Side-chain swaps in a minibinder against a Clostridium barstar family protein

The target was a barstar family protein from Clostridium, or possibly one domain of it.

Target sequence: MKELNTISYFDIDDFEIVISQIQDMGYKVYYINGKETTTIEELFLWIKNEFPLDPPLSGNVNFDAFVDSLWGGLDNKNDEKVAIVWKYTNELIKGDKYRFEKFLKCIKEVAKTLTMEEYGINKPVILKMLLFDNGELFLS

Its site was a largely acidic helical surface, with D64, D68, W71 and D75 along one stretch and K102, K105, E109 and Y119 nearby, bordered by loops carrying P55, S58, N62 and N122. The 93-residue binder approached it mainly with β-strands.

Starting binder: MLKLYPDEYELDGKKKISFRLKENGKIIASTIMDEDGVVHVLGKDPKKLVEALEKRPEFREYAEVLKEVVSKYPPEEGKKEYELVVDLRELKR

Modelled complex:
């Protein structure tokens, strides 16, 4: 697999081969199941339960707290390569594209600062996000 | 050992400043303040974060804001950690 951008988009039909490739590259994977996160409220509850957040969060929708706590959670783990894999992204996009895009901006901010020593990292962490779906809504 | 880490970023067109306080490599408190006066307080020991900010002349205004917020809004009942959002424009009404 070639070098990944921080945010990468894939056709859902390629899911199994792409996941196998990133795991072979040594990435620790955290999943978002888009069929269970069709609203931003459901997404934040998913994140509360499934993502490494430090400090822990309540699941309330709060993008700034998410940026801070995801950063802390990943910085405190041993993994140096991390991938967030989001399957069925259209389920949120079709109802709340604005906040879907805001969430992607949060991931970009965390990914940027997890590699910069001036931000007090314990060690560099490469963070990537892989999005899987299809159709015009996904690619627009 | 306590170390203070400022970070400036932009989210949704709004400029923000955050301060993270680490104790022995682990975050024990953080705050995020935006240009509209919204303040987030996270973690178990924001009073130590206030003290760390007060030691830096360039951050004393932020320390005063955080101190006021923490003094007016105790942790929720049964919780030892903050997860607080306050709009300072509404606080002054």
């Amino acid at each position: 697999m070639k070098e990944l951008n921080t945010i990468s988009y894939f056709d859902i039909d390629d899911f199994e081969i792409v996941i196998s490739q990133i795991q072979d590259m040594g990435y620790k994977v955290y999943y978002i199941n888009g069929k269970e996160t069709t609203t931003i409220e459901e997404l934040f509850l998913w994140i509360k339960n499934e993502f490494p957040l430090d400090p822990p969060l309540s699941g309330n929708v709060n993008f700034d707290a998410f940026v801070d706590s995801l950063w802390g959670g990943l910085d405190n783990k041993n993994d140096e390569k991390v991938a967030i894999v989001w399957k069925y992204t259209n389920e949120l996009i079709k109802g709340d594209k604005y906040r879907f895009e805001k969430f992607l901006k949060c991931i970009k901010e965390v990914a940027k600062t997890l590699t910069m020593e001036e931000y007090g990292i314990n060690k560099p962490v490469i963070l990537k996000m892989l999005l899987f779906d299809n159709g015009e809504l996904f690619l627009s | 050992m306590l170390k203070l880490y400022p970070d400036e970023y932009e989210l949704d067109g709004k400029k923000k400043i955050s301060f993270r306080l680490k104790e022995n490599g682990k975050i024990i408190a953080s705050t995020i303040m935006d240009e509209d006066g919204v303040v987030h307080v996270l973690g178990k020991d924001p009073k130590k974060l206030v003290e760390a900010l007060e030691k830096r002349p360039e951050f004393r205004e932020y320390a005063e804001v955080l101190k006021e917020v923490v003094s007016k809004y105790p942790p929720e009942e049964g919780k030892k950690e903050y997860e607080l959002v306050v709009d300072l424009r509404e606080l002054k009404r």

Every structure and outcome here was computed, and no affinity was measured. Each design was made from, and compared with, the best so far, the incumbent. Swapped residues are the binder's, and their partners are the target's unless stated otherwise.

The first design combined D7→R and K44→R, and predicted affinity rose. On the first strand, D7 had hydrogen-bonded to Y119 but sat near the like-charged E109. Arginine formed a salt bridge with E109 and lay against T113 and Y119. Loop position 44 had no steady contact either way, so relief of repulsion at position 7 seemed the likelier cause, though it was not tested alone. Both swaps were kept.

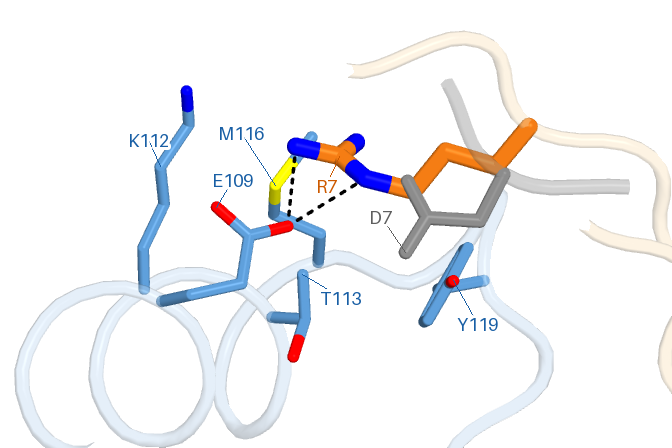
D7→R near target E109, T113 and Y119, with the old side chain gray, the new one orange and target residues blue. In every panel, a dashed line is a polar contact in that particular model; the text follows the consensus of the predictions, so the two can differ.

With S30→Q, on the third strand, computed binding went down. Serine had hydrogen-bonded to D68, whereas glutamine merely rested against it. The binder's S18 picked up a bond to D68, but the short hydroxyl at position 30 apparently suited that carboxylate better, and serine stayed.

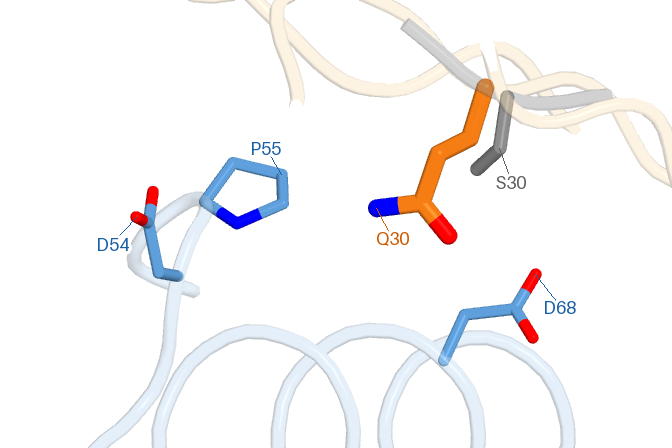
S30→Q with target D54, P55 and D68.

Next came S18→V with E81→T, and predicted affinity rose sharply. On the second strand, S18 had lacked a steady partner, and valine only grazed D68. Loop residue E81 had touched P56, a contact threonine gave up, and the binder's I32 lost touch with D68. These contacts did not explain the gain. Valine's liking for strands, or removal of an acid near an acidic target, may have helped. This became the incumbent.

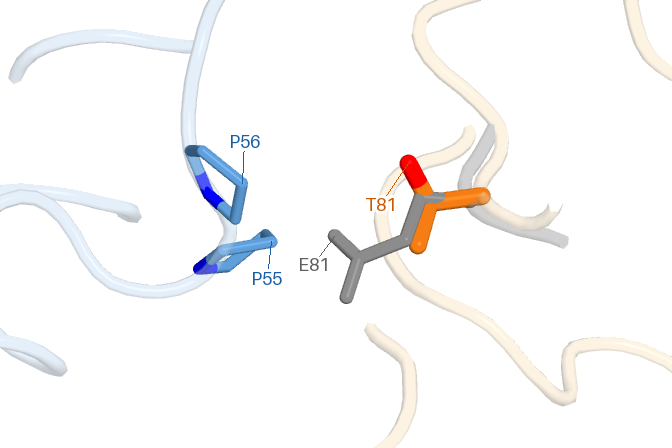
E81→T beside target P55 and P56.

Pairing Y9→H with K26→L sent computed binding far down. Y9, on the first strand, had hydrogen-bonded to D64 while leaning on E109; histidine bonded to E109 instead. Leucine on the third strand gave up K26's salt bridge to D54 and only brushed N76. The binder's R44 took up D54, but R7 lost its bridge to E109. Either swap could have been responsible, and neither was kept.

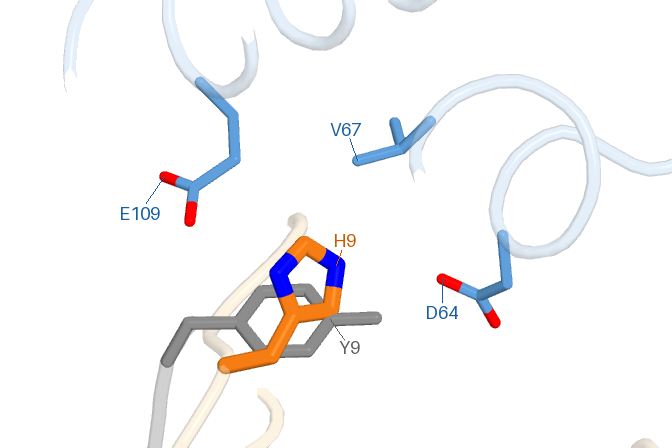
Y9→H with target D64, V67 and E109.

When Y9→H was paired with R20→H, predicted affinity was essentially unchanged. This time H9 held the bond to D64 and lay against V67 and E109. On the second strand, H20 stayed against W71 and replaced arginine's salt bridge to D68 with a hydrogen bond. Histidine could thus serve at position 9 in this combination, perhaps because D64 remained engaged. The incumbent stood.

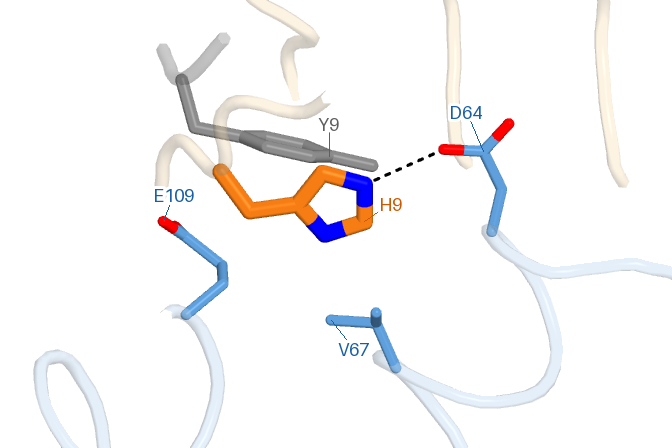
Y9→H among target D64, V67 and E109.

The combination of K22→N and K26→R was computed to be strongly unfavorable. From the second strand, K22 had laid its chain against W71, formed a salt bridge with D75, and hydrogen-bonded to N122 and the G120 backbone. Asparagine retained only the backbone bond. R26 kept the bridge to D54 and added a bond to N76, so suspicion fell on position 22. Both swaps were dropped.

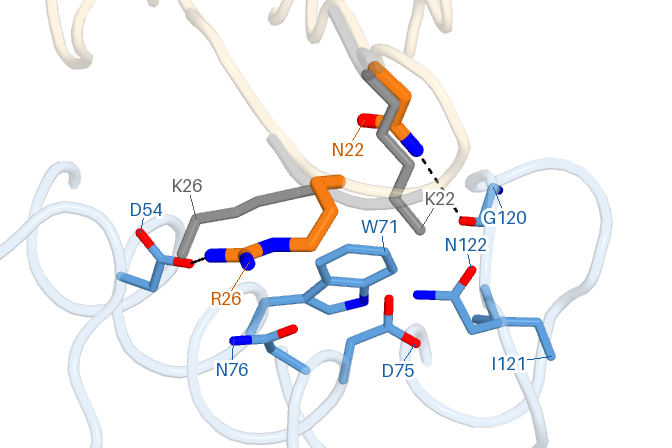
K22→N and K26→R with target D54, W71, D75, N76, G120 and N122.

Predicted affinity also fell steeply with K22→L alone. Leucine made only glancing contact with G120 and lost W71, D75 and N122. Neither a short amide nor a hydrocarbon had stood in for lysine, suggesting that this spot needed a long chain with a positive tip. K22 stayed.

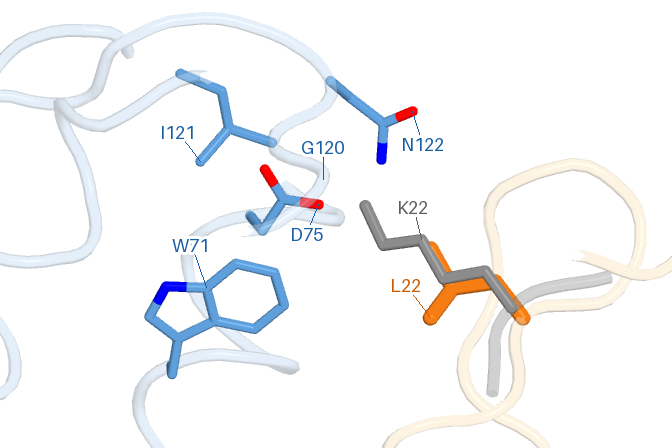
K22→L with target W71, D75, G120 and N122.

For V18→L with I32→V, computed binding dropped a long way. Position 18 had been at the edge of D68, and I32, on the third strand, against D64. The binder now adopted a different pose, with L18 against target D14 and V32 against target I17 and Q21. Even conservative swaps could apparently unsettle the docking, though neither was singled out. The design was discarded.

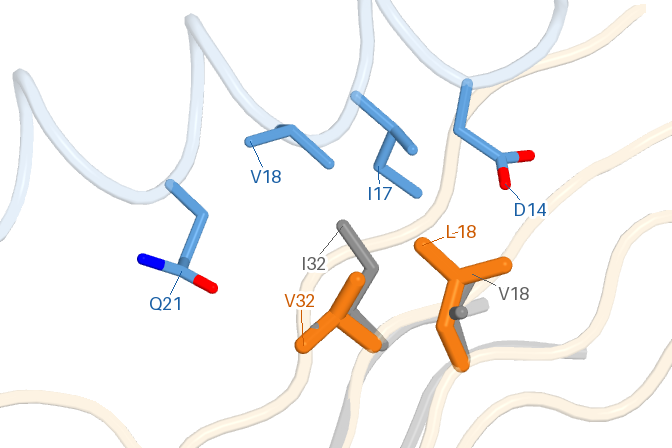
I32→V and V18→L with target D14, I17, V18 and Q21, the old binder laid onto the new pose.

Y9→N on its own lowered predicted affinity greatly. Asparagine hydrogen-bonded to E109 but lost both the bond to D64 and the ring's packing against E109. It was probably too short to span the two acids, and tyrosine remained.

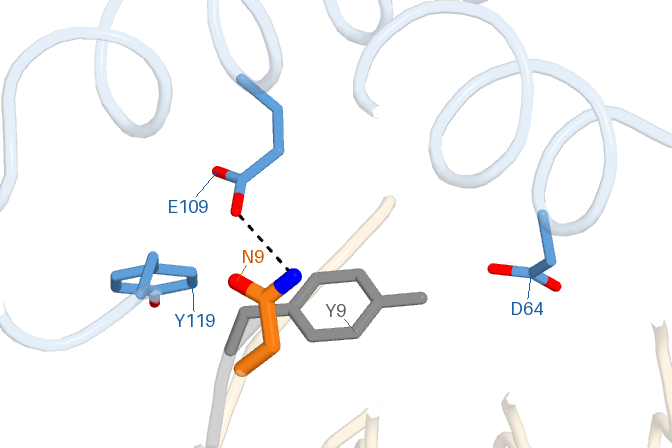
Y9→N with target D64, E109 and Y119.

I27→Y with E83→L left computed binding about level. On the third strand, position 27 exchanged W71 for P55. On the fifth, leucine lost glutamate's hydrogen bonds to the side chain and backbone of S58, and only skimmed that residue and L57. Either those bonds mattered little or gains elsewhere, such as a bond from the binder's R20 to the D68 backbone, offset them. Neither swap was adopted.

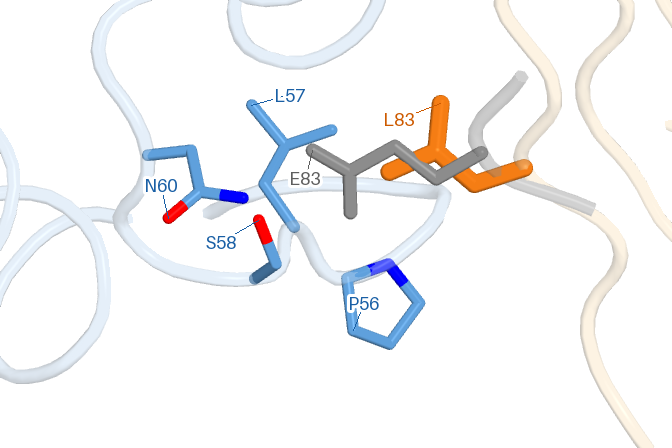
E83→L with target P56, L57, S58 and N60.

Y9→H then appeared with D12→S, and predicted affinity fell heavily. H9 bonded to E109 and let go of D64. Loop residue D12 had formed salt bridges with K102 and K105 and a hydrogen bond to Y98, whereas serine offered just a hydrogen bond to K102. An acid plausibly suited this basic patch, but the loss could not be divided between the swaps. The incumbent held.

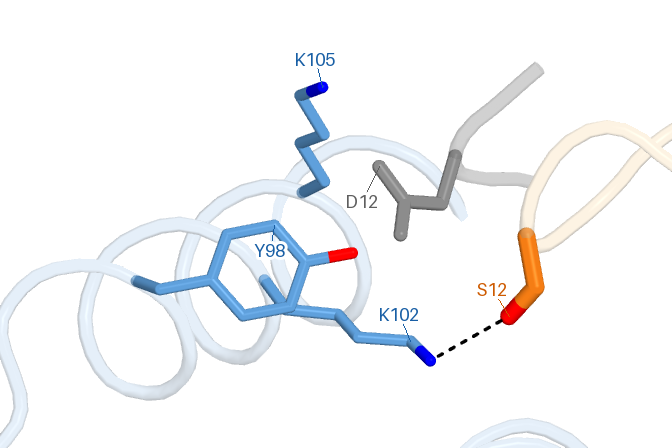
D12→S with target Y98, K102 and K105.

On the fourth strand, H40→Q with L42→I made no real difference to computed binding. Glutamine kept histidine's hydrogen bond to N62 and turned its contact with D64 into another. Isoleucine preserved leucine's packing against A65 and D68 and also reached P55. The added contacts brought no evident benefit, and the pair was not carried forward.

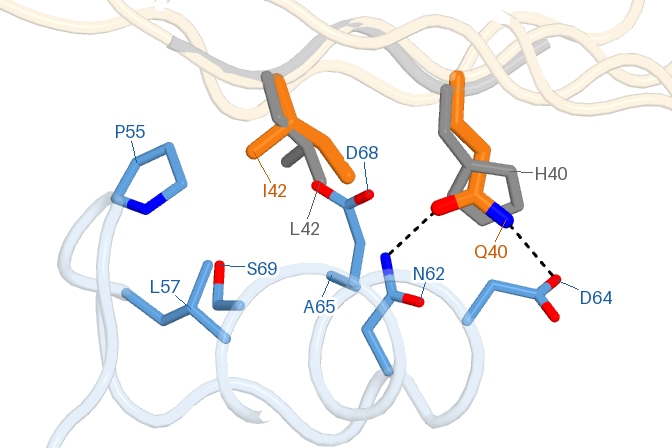
L42→I and H40→Q with target P55, N62, D64, A65 and D68.

L42→V was computed to be highly unfavorable. Valine touched P55 but no longer reached A65 or D68. Since isoleucine, branched in the same way, had been tolerated in the previous pair, the missing carbon was the likely problem. Leucine stayed.

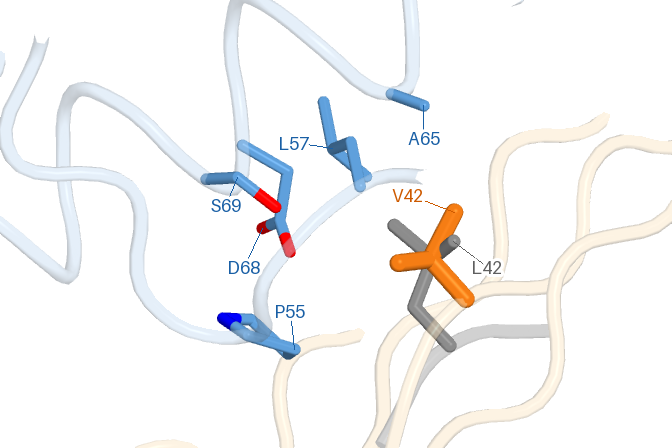
L42→V with target P55, A65 and D68.

With K16→R, on the second strand, predicted affinity rose. Both residues lay against D64 and formed a salt bridge with it, so the contacts alone did not account for the gain. Arginine's flat guanidinium may have engaged the carboxylate better. The swap joined the incumbent.

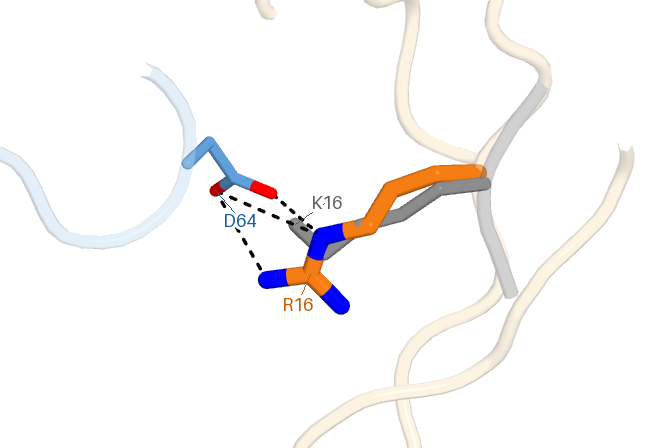
K16→R beside target D64.

Computed binding went up with I27→V and H40→N. Valine retained only a light touch on W71, and asparagine kept the bond to N62 while withdrawing from D64. The binder's I32 regained D68, although its D34 now sat near the like-charged D64. The smaller side chains may have let the sheet settle more closely, but the contacts gave no clear answer. Both were kept.

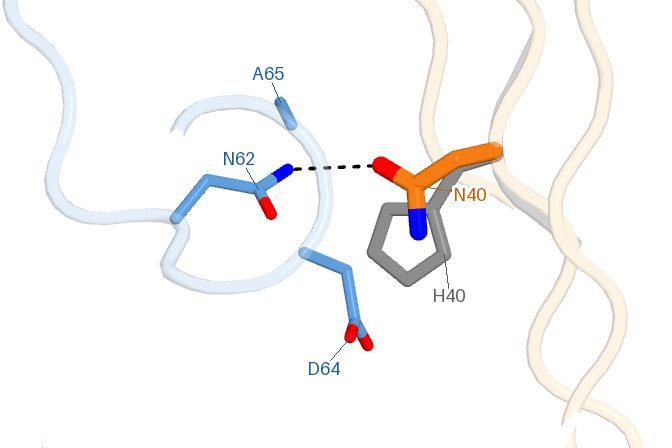
H40→N with target N62, D64 and A65.

Y9→F lowered predicted affinity. Phenylalanine still leaned on E109 but, lacking the hydroxyl, could not hydrogen-bond to D64. This was the cleanest evidence for the value of that bond, and tyrosine was retained.

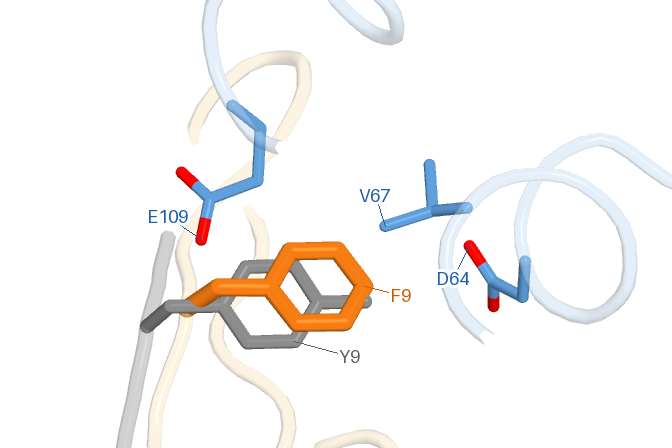
Y9→F with target D64, V67 and E109.

The best design overall therefore carried D7→R, K16→R, S18→V, I27→V, H40→N, K44→R and E81→T. Its modelled interface was confident, and its predicted binding was far better than the start's. R7 still lay against Y119, though its salt bridge to E109 had not persisted.

Final binder: MLKLYPREYELDGKKRIVFRLKENGKVIASTIMDEDGVVNVLGRDPKKLVEALEKRPEFREYAEVLKEVVSKYPPEEGKKTYELVVDLRELKR

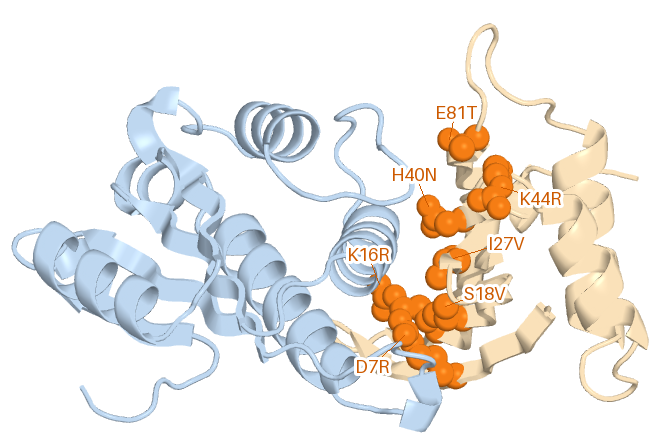
The final complex, with the target pale blue, the binder pale orange and side chains that differ from the start as orange spheres.

For this target, the predictions favored positive and hydrogen-bonding side chains on the binder, placed to reach the target's acids. The clearest preferences were lysine at 22 for W71, D75 and the G120–N122 loop, tyrosine at 9 spanning D64 and E109, arginine at 16 for D64, serine at 30 for D68, and a leucine-sized aliphatic at 42 against A65 and D68. Paired swaps gave less certain support to arginine at 7, valine at 18 with threonine at 81, isoleucine at 32, a base at 26, an acid at 12 facing the target's lysines, and a hydrogen-bonding group at 40 for N62. Positions 20, 27 and 83 looked more forgiving. The predictions argued against replacing K22 with a shorter neutral residue, shrinking position 42, lengthening position 30, or losing the bond from position 9 to D64.